User: The target is a DUF2384 domain-containing protein from Marinobacter: MNHAPGETTIEQHRAGLKAAIRILQAWGIEGPDQARILNIDQALVDAPETIDTTAQSQLTKISYLLNIHASLKELFQNPENHSGFMMSINQNPPYYGQRPLDFVLTGKLEAIKEVFESLELLKYGQ
The starting binder is an antibody Fv: VH: EVKLVESGGGLVKPGGSLKLSCTASGIDVEDSALSWVRQIPEKRLEWVASIRLADRKDYPDSVKGRFTISRDNVRNILYLQMSSLRSEDTALYYCARISPDSYWGQGTLVTVSS VL: DIVMTQAAFSNPVTLGTSASISCRSTKSLLNFNGQQDLYWYLQKPGQSPQLLIYQGHNRTSGVPDRFSSSGSGTDFTLRISRVEAEDVGVYYCAQLLTYQLTFGGGTKLEIK

Here is the predicted structure of the unmutated complex.
């Protein structure tokens, strides 16, 4: 009945998944790409409350997407600049002429981590 | 050292097809935004294709439907498949990373003539 | 498509003096990050293009500070102070605001 410290409940997983889908939608990523990025069936994108198992790899991606969103909110006061940053061609490392959104669209955890780490450098390396 | 080397150019008749290759070293084609840009000597540069992460591809209207950019990530080769070629496609074709650290090959000549 | 316009020739310049090359776009190049998404290339005779300036006014590594770019919106200028013989070539402006990359027609710089 009790969960071990640090374990994510199914309810927390469902809430995180719903939030990640909304964030991806706000960045202009559509359902088939959301399913691929999150490594879930399209049916779960359409009804995320119906997920009945947890997977650590999904939780890790969800956490990075939520943290990217949080970092954007901290860095940019105007909400239009959150999606604007993701959609704009960025010449700084690690992007080198690609959009931060392009990294997320690969669906690769390492690329998503690079986006998060670049935002953390902006916040704290100043 | 980044190096891009184009090959596959040649003479082809109108309506024909040709596939260009760009062999890359010092960068990974899988991770890079790469482009094909063409030039008639002493004339304007014209972009004709780009590929970037997540296999996102872009073309100008002048070649859309006739040209296809692709890559072989294992061999580290970028391709440009050209079809329904026209005389106005005659140019020197460069493979390039255009920014922010710009790298261009020396180009491969495509001549479309009857 | 965003059209980039340049004059085909500049007046020949005396070594050590300044040159200016103009570029105009049909639409604003301002991106969501507040940068002008404007690029300058130099193509020296017999060579491939090389990038001088990216995203408005950022010099590529190894480009001397006598090259600078100014302007905003739709009107841009590349300035070359203390022109040297090695600066001879064709200068292209370009934009990459929407991944529909377009180049200006190029401006040839000649030394007297």
Where do they meet?

Model: Mainly on the target's loop from I89 to R99 and the helical residues on either side, including G84, D102, L105 and T106. All structures and binding effects here are predictions, and none is measured. Binder residues carry HC for heavy chain or LC for light chain, and unprefixed residues are the target's. Numbering is sequential along each chain and follows no antibody scheme.

User: What does HC D31T do?

Model: HC D31 makes a backbone hydrogen bond to Q98. The substitution is predicted to impair binding. Threonine keeps that bond, and LC F32 gains contact with N81 and F85, but LC Q55 and LC Y99 lose hydrogen bonds to the target's backbone. Those distant losses may matter, since nothing local explains the result.

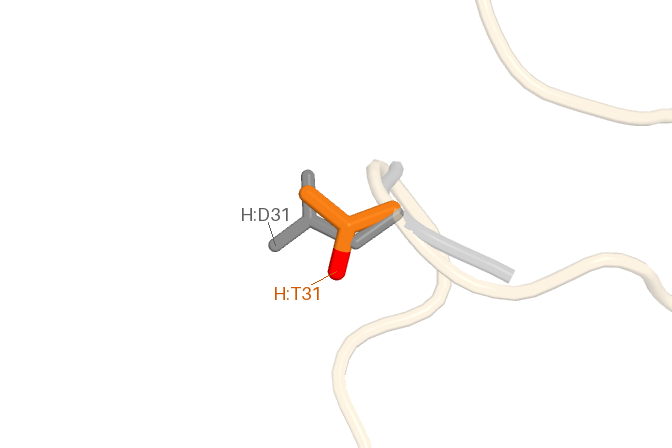
HC D31T, with the old side chain gray and the new one orange; target residues, blue in close-ups, are too distant to appear here. Each close-up shows one of several predicted models, with close polar atoms joined by dashes; the discussion ignores those that don't recur across predictions.

User: What about HC L53N, HC P100Q and LC L96K together?

Model: HC L53 nestles among Q98, D102, F103 and T106, HC P100 rests against Q91 and Y96, and LC L96 touches I89. This variant is a large predicted loss. It has no reliable pose to inspect, but making three nonpolar contact residues polar plausibly removes important packing.

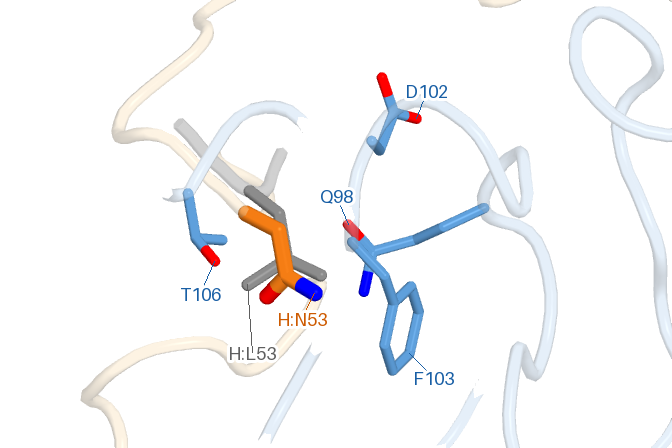
HC L53N with target Q98, D102, F103 and T106.

User: And LC N33I?

Model: LC N33 only grazes G84, F85, S88 and I89. Predicted affinity is lower than for the starting design. Isoleucine reaches F76 and F85, while HC R52 stops packing against D102 and LC Y99 trades a hydrogen bond to G97 for one to R99. The aromatic patch should suit isoleucine, so its own contacts don't explain the loss.

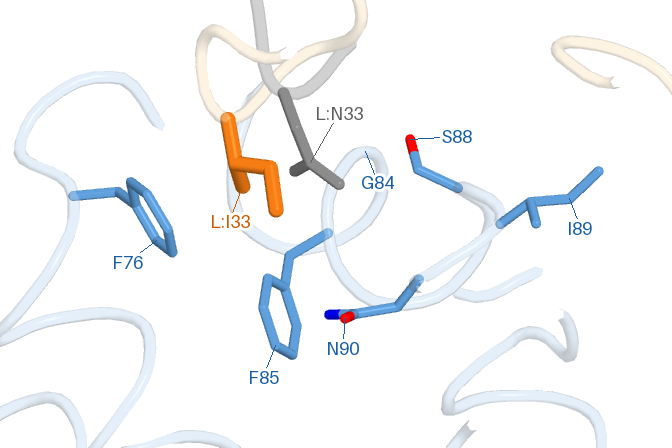
LC N33I with target F76, F85, S88 and N90.

User: How does HC R97M with LC N33F and LC L96R fare?

Model: HC R97 brushes Y96, LC N33 lies loosely near F85, and LC L96 contacts I89. The variant is inferior by the score. Methionine finds no stable partner, phenylalanine meets F85, S88 and N90, and arginine bonds to the backbone of G97. Several LC contacts with I89 and Q91 disappear, which may outweigh the additions.

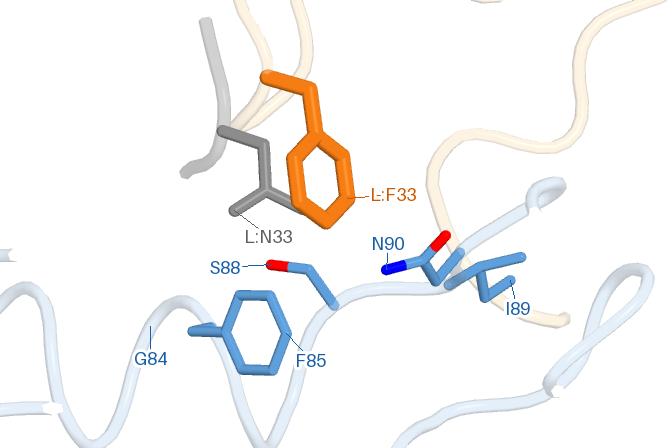
LC N33F with target F85, S88 and N90.

User: What happens with HC R56I?

Model: HC R56 forms a salt bridge with target D33 and leans on L105. Predicted affinity increases, making this the best design so far. Isoleucine only skims R99, D102 and L105, so added packing is an unlikely cause. Removing a positive charge near R99 and HC R52 may be worth more than the salt bridge.

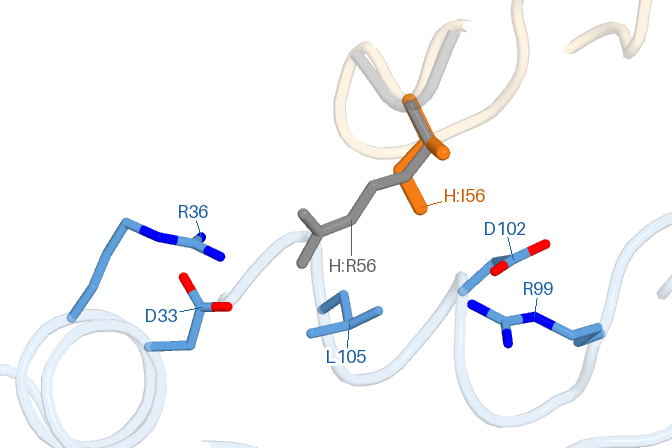
HC R56I with target D33, R99, D102 and L105.

User: On that background, what about HC A33T with LC F32L?

Model: HC A33 sits against Q98, and LC F32 against G84. Predicted affinity decreases sharply, and no dependable pose emerges. A branched threonine might crowd Q98 where alanine fits, but this variant doesn't separate the two substitutions.

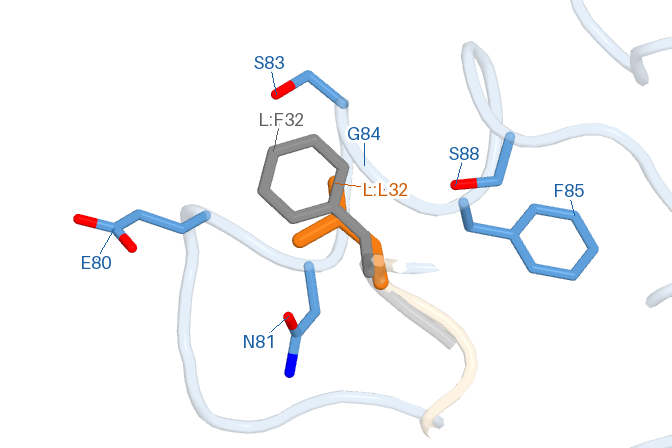
LC F32L laid onto the earlier design's pose, with target N81, G84 and F85.

User: And HC S32Y with HC P100V?

Model: HC S32 has marginal contact with Q98, while HC P100 lies against Q91 and Y96. The pair is a predicted gain, and both substitutions carry forward. Each new residue keeps its predecessor's partners. Nearby, HC R97 and HC S99 now pack against Y96, and HC S99 bonds to the backbone of Q91, although HC D31 and LC Y39 lose hydrogen bonds. Replacing the rigid proline may let CDR-H3 settle more closely, though the tyrosine could also contribute.

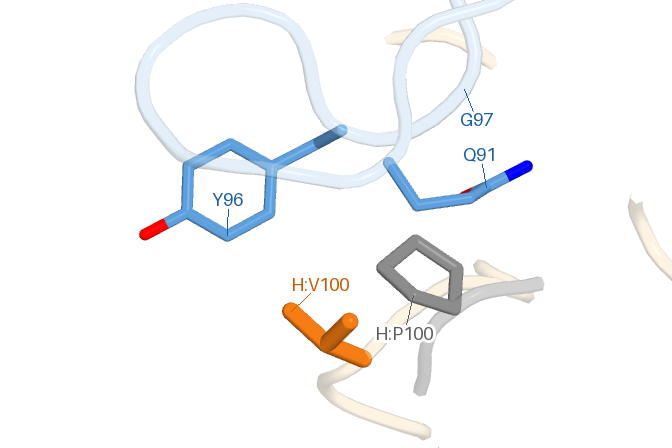
HC P100V with target Q91, Y96 and G97.

User: What do HC R97L, LC F32S and LC Q35H do?

Model: In the best design so far, HC R97 contacts Y96, LC F32 covers F76, N81, G84 and F85, and LC Q35 hydrogen-bonds to N92. The variant is predicted to impair binding severely. Leucine and histidine make no lasting contact, serine reaches only G84, and LC N33 loses its bond to N90. Uncovering the target's aromatic residues probably adds to the cost of the missing hydrogen bonds.

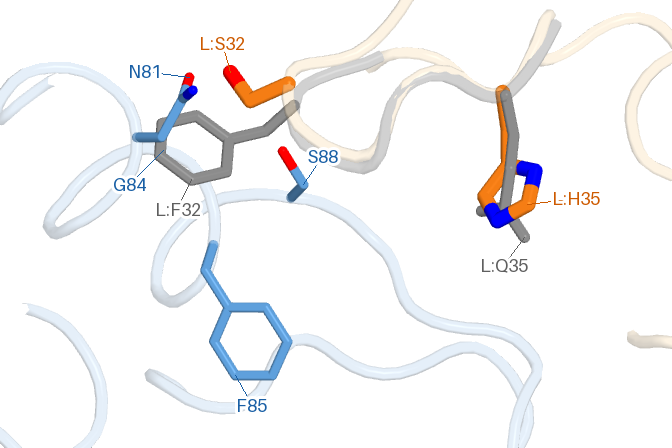
LC F32S and LC Q35H, with the old binder laid onto the new pose, beside target N81, G84 and F85.

User: How about LC F32I, LC N33L and LC Y99E?

Model: LC F32 covers the patch around F85, LC N33 bonds to N90, and LC Y99 touches I89. This variant is superior by the score and becomes the best design so far. Isoleucine holds N81, G84 and F85, leucine takes F76 and F85, and glutamate still touches I89. Two aliphatic side chains may share the aromatic patch well, and glutamate may complement nearby R99, but their contributions aren't isolated.

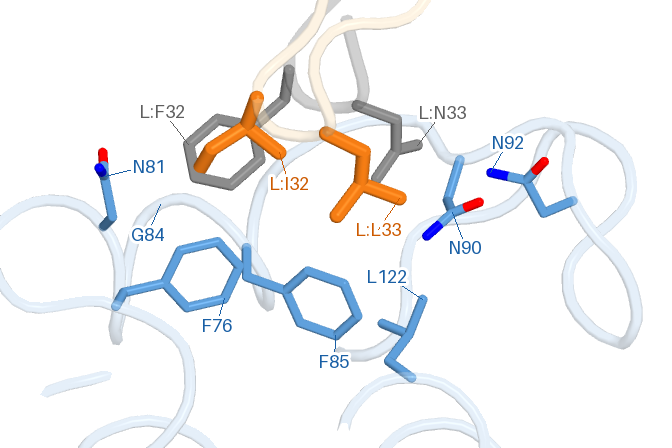
LC F32I and LC N33L with target F76, N81, G84 and F85.

User: What does HC R52I do on its own?

Model: HC R52 lies along I89 and Q98 and forms a salt bridge with D102, despite being close to the positive R99. Predicted affinity is far lower, and the binder can't be placed with confidence. Isoleucine has neither arginine's reach nor its charge, which suggests that the bridge and packing outweigh any repulsion from R99.

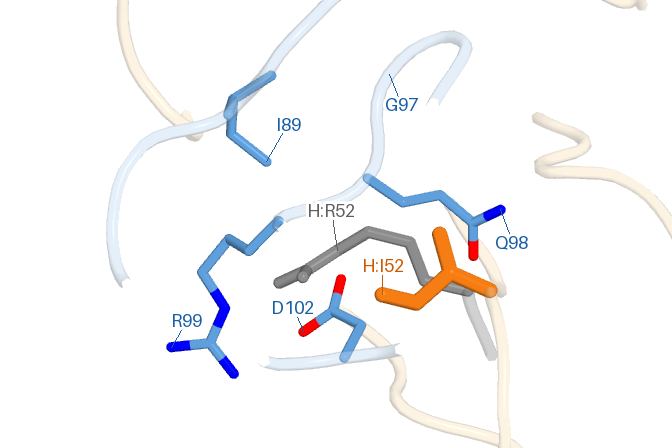
HC R52I laid onto the earlier design's pose, with target I89, Q98, R99 and D102.

User: And HC A54G with LC Q35N?

Model: HC A54 fits against L105 and T106, and LC Q35 bonds to N92. The result is a large predicted loss. Glycine has no steady partner, asparagine hardly reaches N92, and HC L53 loses its packing against Q98. Each substitution removes just one carbon, so exact reach seems to matter at one or both sites. Glycine may also loosen CDR-H2.

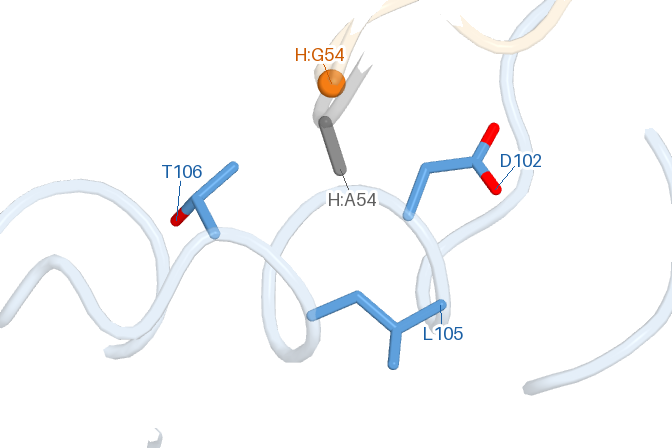
HC A54G with target D102, L105 and T106.

User: What about HC L53I, HC S99D and LC L33I?

Model: HC L53 contacts Q98, D102, F103 and T106, HC S99 bonds to Q91 and touches Y96, and LC L33 meets F76 and F85. Predicted affinity is essentially unchanged, so the variant isn't kept. Both isoleucines preserve the leucines' contacts. Aspartate keeps Y96 but gives up the Q91 bonds, and HC Y32 takes over from HC R97 and HC D101 against Y96. The conserved hydrophobic packing may be what keeps the result level.

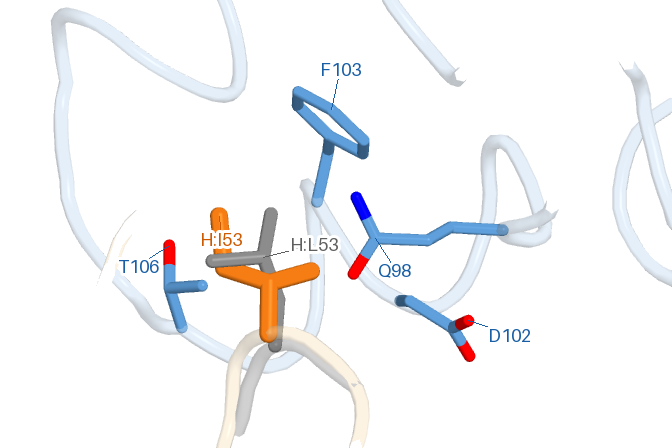
HC L53I with target Q98, D102, F103 and T106.

User: How does HC R52L with LC L33E compare?

Model: HC R52 supplies the salt bridge to D102, and LC L33 covers F76 and F85. The variant is far inferior by the score. Leucine touches Q98 and D102 but can't pair with a charge. Glutamate leaves F76, lies against F85 and L122, and hydrogen-bonds to N90 and N92. Those bonds probably can't repay both the lost bridge and the cost of putting a charge on a greasy surface.

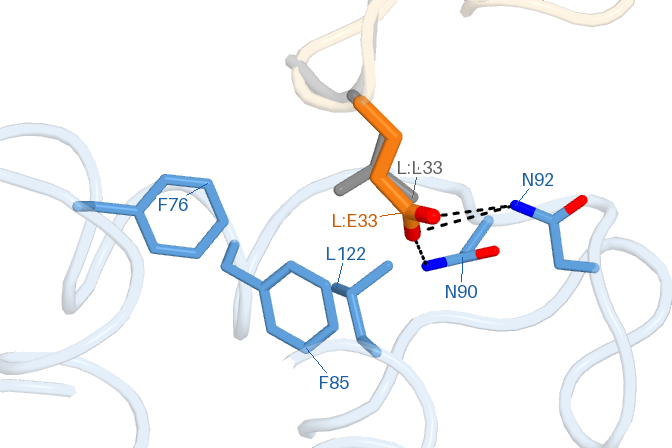
LC L33E with target F76, F85, N90, N92 and L122.

User: And HC S99G, LC L33R and LC T98N?

Model: HC S99 engages Q91 and Y96, LC L33 rests on F76 and F85, and LC T98 just brushes I89. Predicted affinity decreases steeply. Glycine retains only a faint contact with Q91, arginine meets F85, N92 and L122 but not F76, and asparagine stays peripheral. Likely causes are the weakened hold of CDR-H3 and, again, a charge on the aromatic patch.

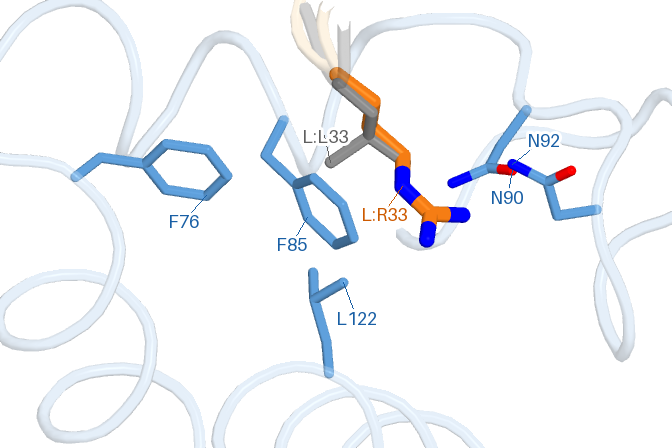
LC L33R with target F76, F85, N92 and L122.

User: What happens with HC I56R, LC Q35K and LC H57S?

Model: HC I56 now rests against D102, LC Q35 bonds to N92, and LC H57 has no regular partner. Together the substitutions are predicted to impair binding. Lysine keeps the N92 bond and serine stays uninvolved. The restored arginine lies against R99 and pairs with D102, while HC R52 loses its own bridge and LC L33 slips off F76. The two arginines may be competing for one carboxylate.

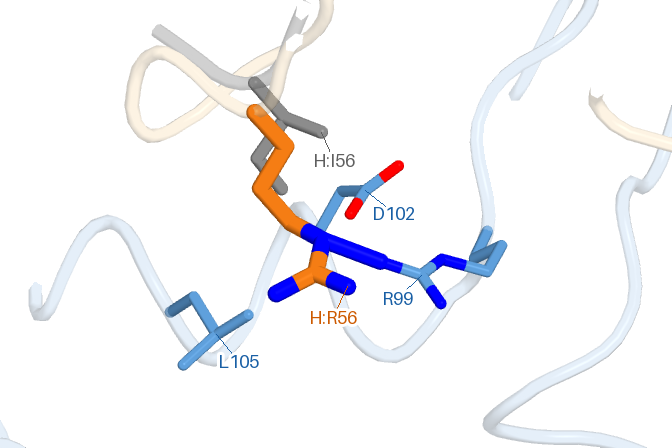
HC I56R with target R99, D102 and L105.

User: What about HC V100I?

Model: HC V100 contacts Q91 and Y96. The variant is about equal by the score, so valine stays. Isoleucine keeps both partners and adds P93, suggesting that there is room for an extra carbon but little reward for it.

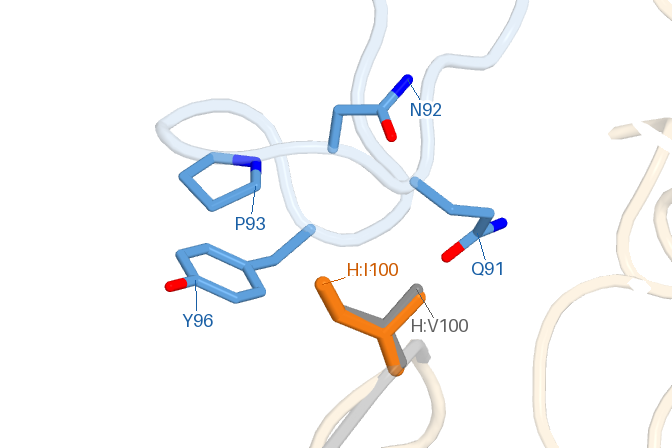
HC V100I with target Q91, P93 and Y96.

User: And LC I32L?

Model: LC I32 lies against N81, G84 and F85. Predicted affinity holds roughly steady, and isoleucine is retained. Leucine keeps G84 and F85, while neighboring LC L33 loses its packing against F76 and F85. The contacts don't explain why this costs so little.

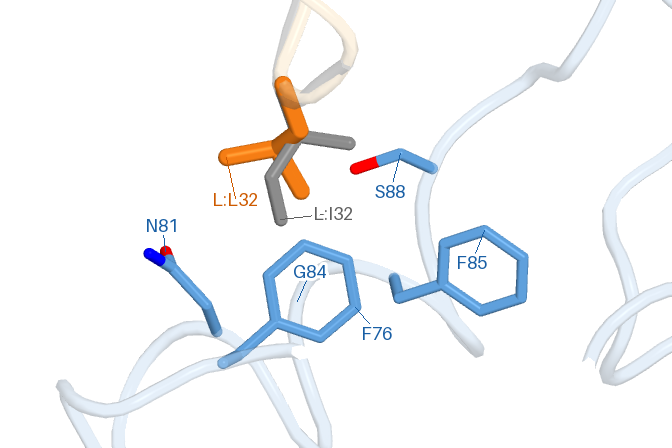
LC I32L with target F76, N81, G84 and F85.

User: Which design is best overall?

Model: It combines HC S32Y, HC R56I and HC P100V with LC F32I, LC N33L and LC Y99E. Its predicted affinity is far higher than the starting design's, and its interface is modelled with confidence.
Its sequence is: VH: EVKLVESGGGLVKPGGSLKLSCTASGIDVEDYALSWVRQIPEKRLEWVASIRLADIKDYPDSVKGRFTISRDNVRNILYLQMSSLRSEDTALYYCARISVDSYWGQGTLVTVSS VL: DIVMTQAAFSNPVTLGTSASISCRSTKSLLNILGQQDLYWYLQKPGQSPQLLIYQGHNRTSGVPDRFSSSGSGTDFTLRISRVEAEDVGVYYCAQLLTEQLTFGGGTKLEIK

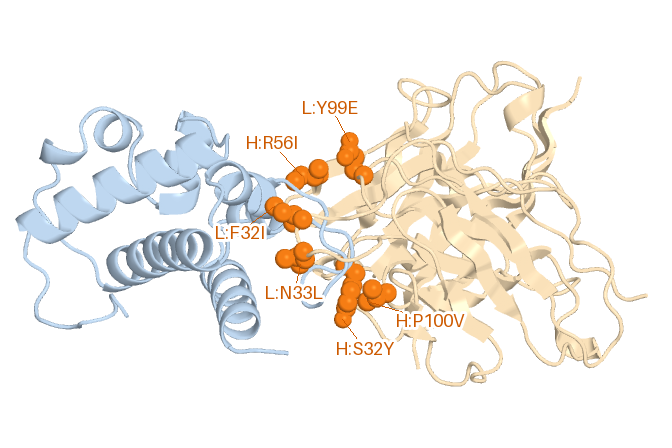
The whole final complex, with the target pale blue, the binder pale orange and side chains that differ from the start as orange spheres.

User: What does this target want from a binder?

Model: Around D102, the predictions favor a single arginine, HC R52, with nonpolar neighbors: leucine or isoleucine at HC 53, alanine at HC 54 against L105 and T106, and isoleucine at HC 56. The preferences at HC 52 and HC 56 have the clearest support, because single substitutions isolate them. Most others are inferred from combinations.

Along the target's loop, they favor a small HC A33 against Q98, valine or isoleucine at HC 100 against Q91 and Y96, a side chain at HC 99 that keeps contact with Y96, and a hydrogen-bonding residue at LC 35 long enough to reach N92. Over F76 and F85, they favor isoleucine or leucine at both LC 32 and LC 33, accompanied by LC E99 at I89, although isoleucine alone at LC 33 is a predicted loss in the starting design.

They disfavor removing HC R52, adding a second arginine at HC 56, placing either charge at LC 33, and making snug nonpolar contact residues polar or too small to reach. Extra contacts alone don't ensure a predicted gain.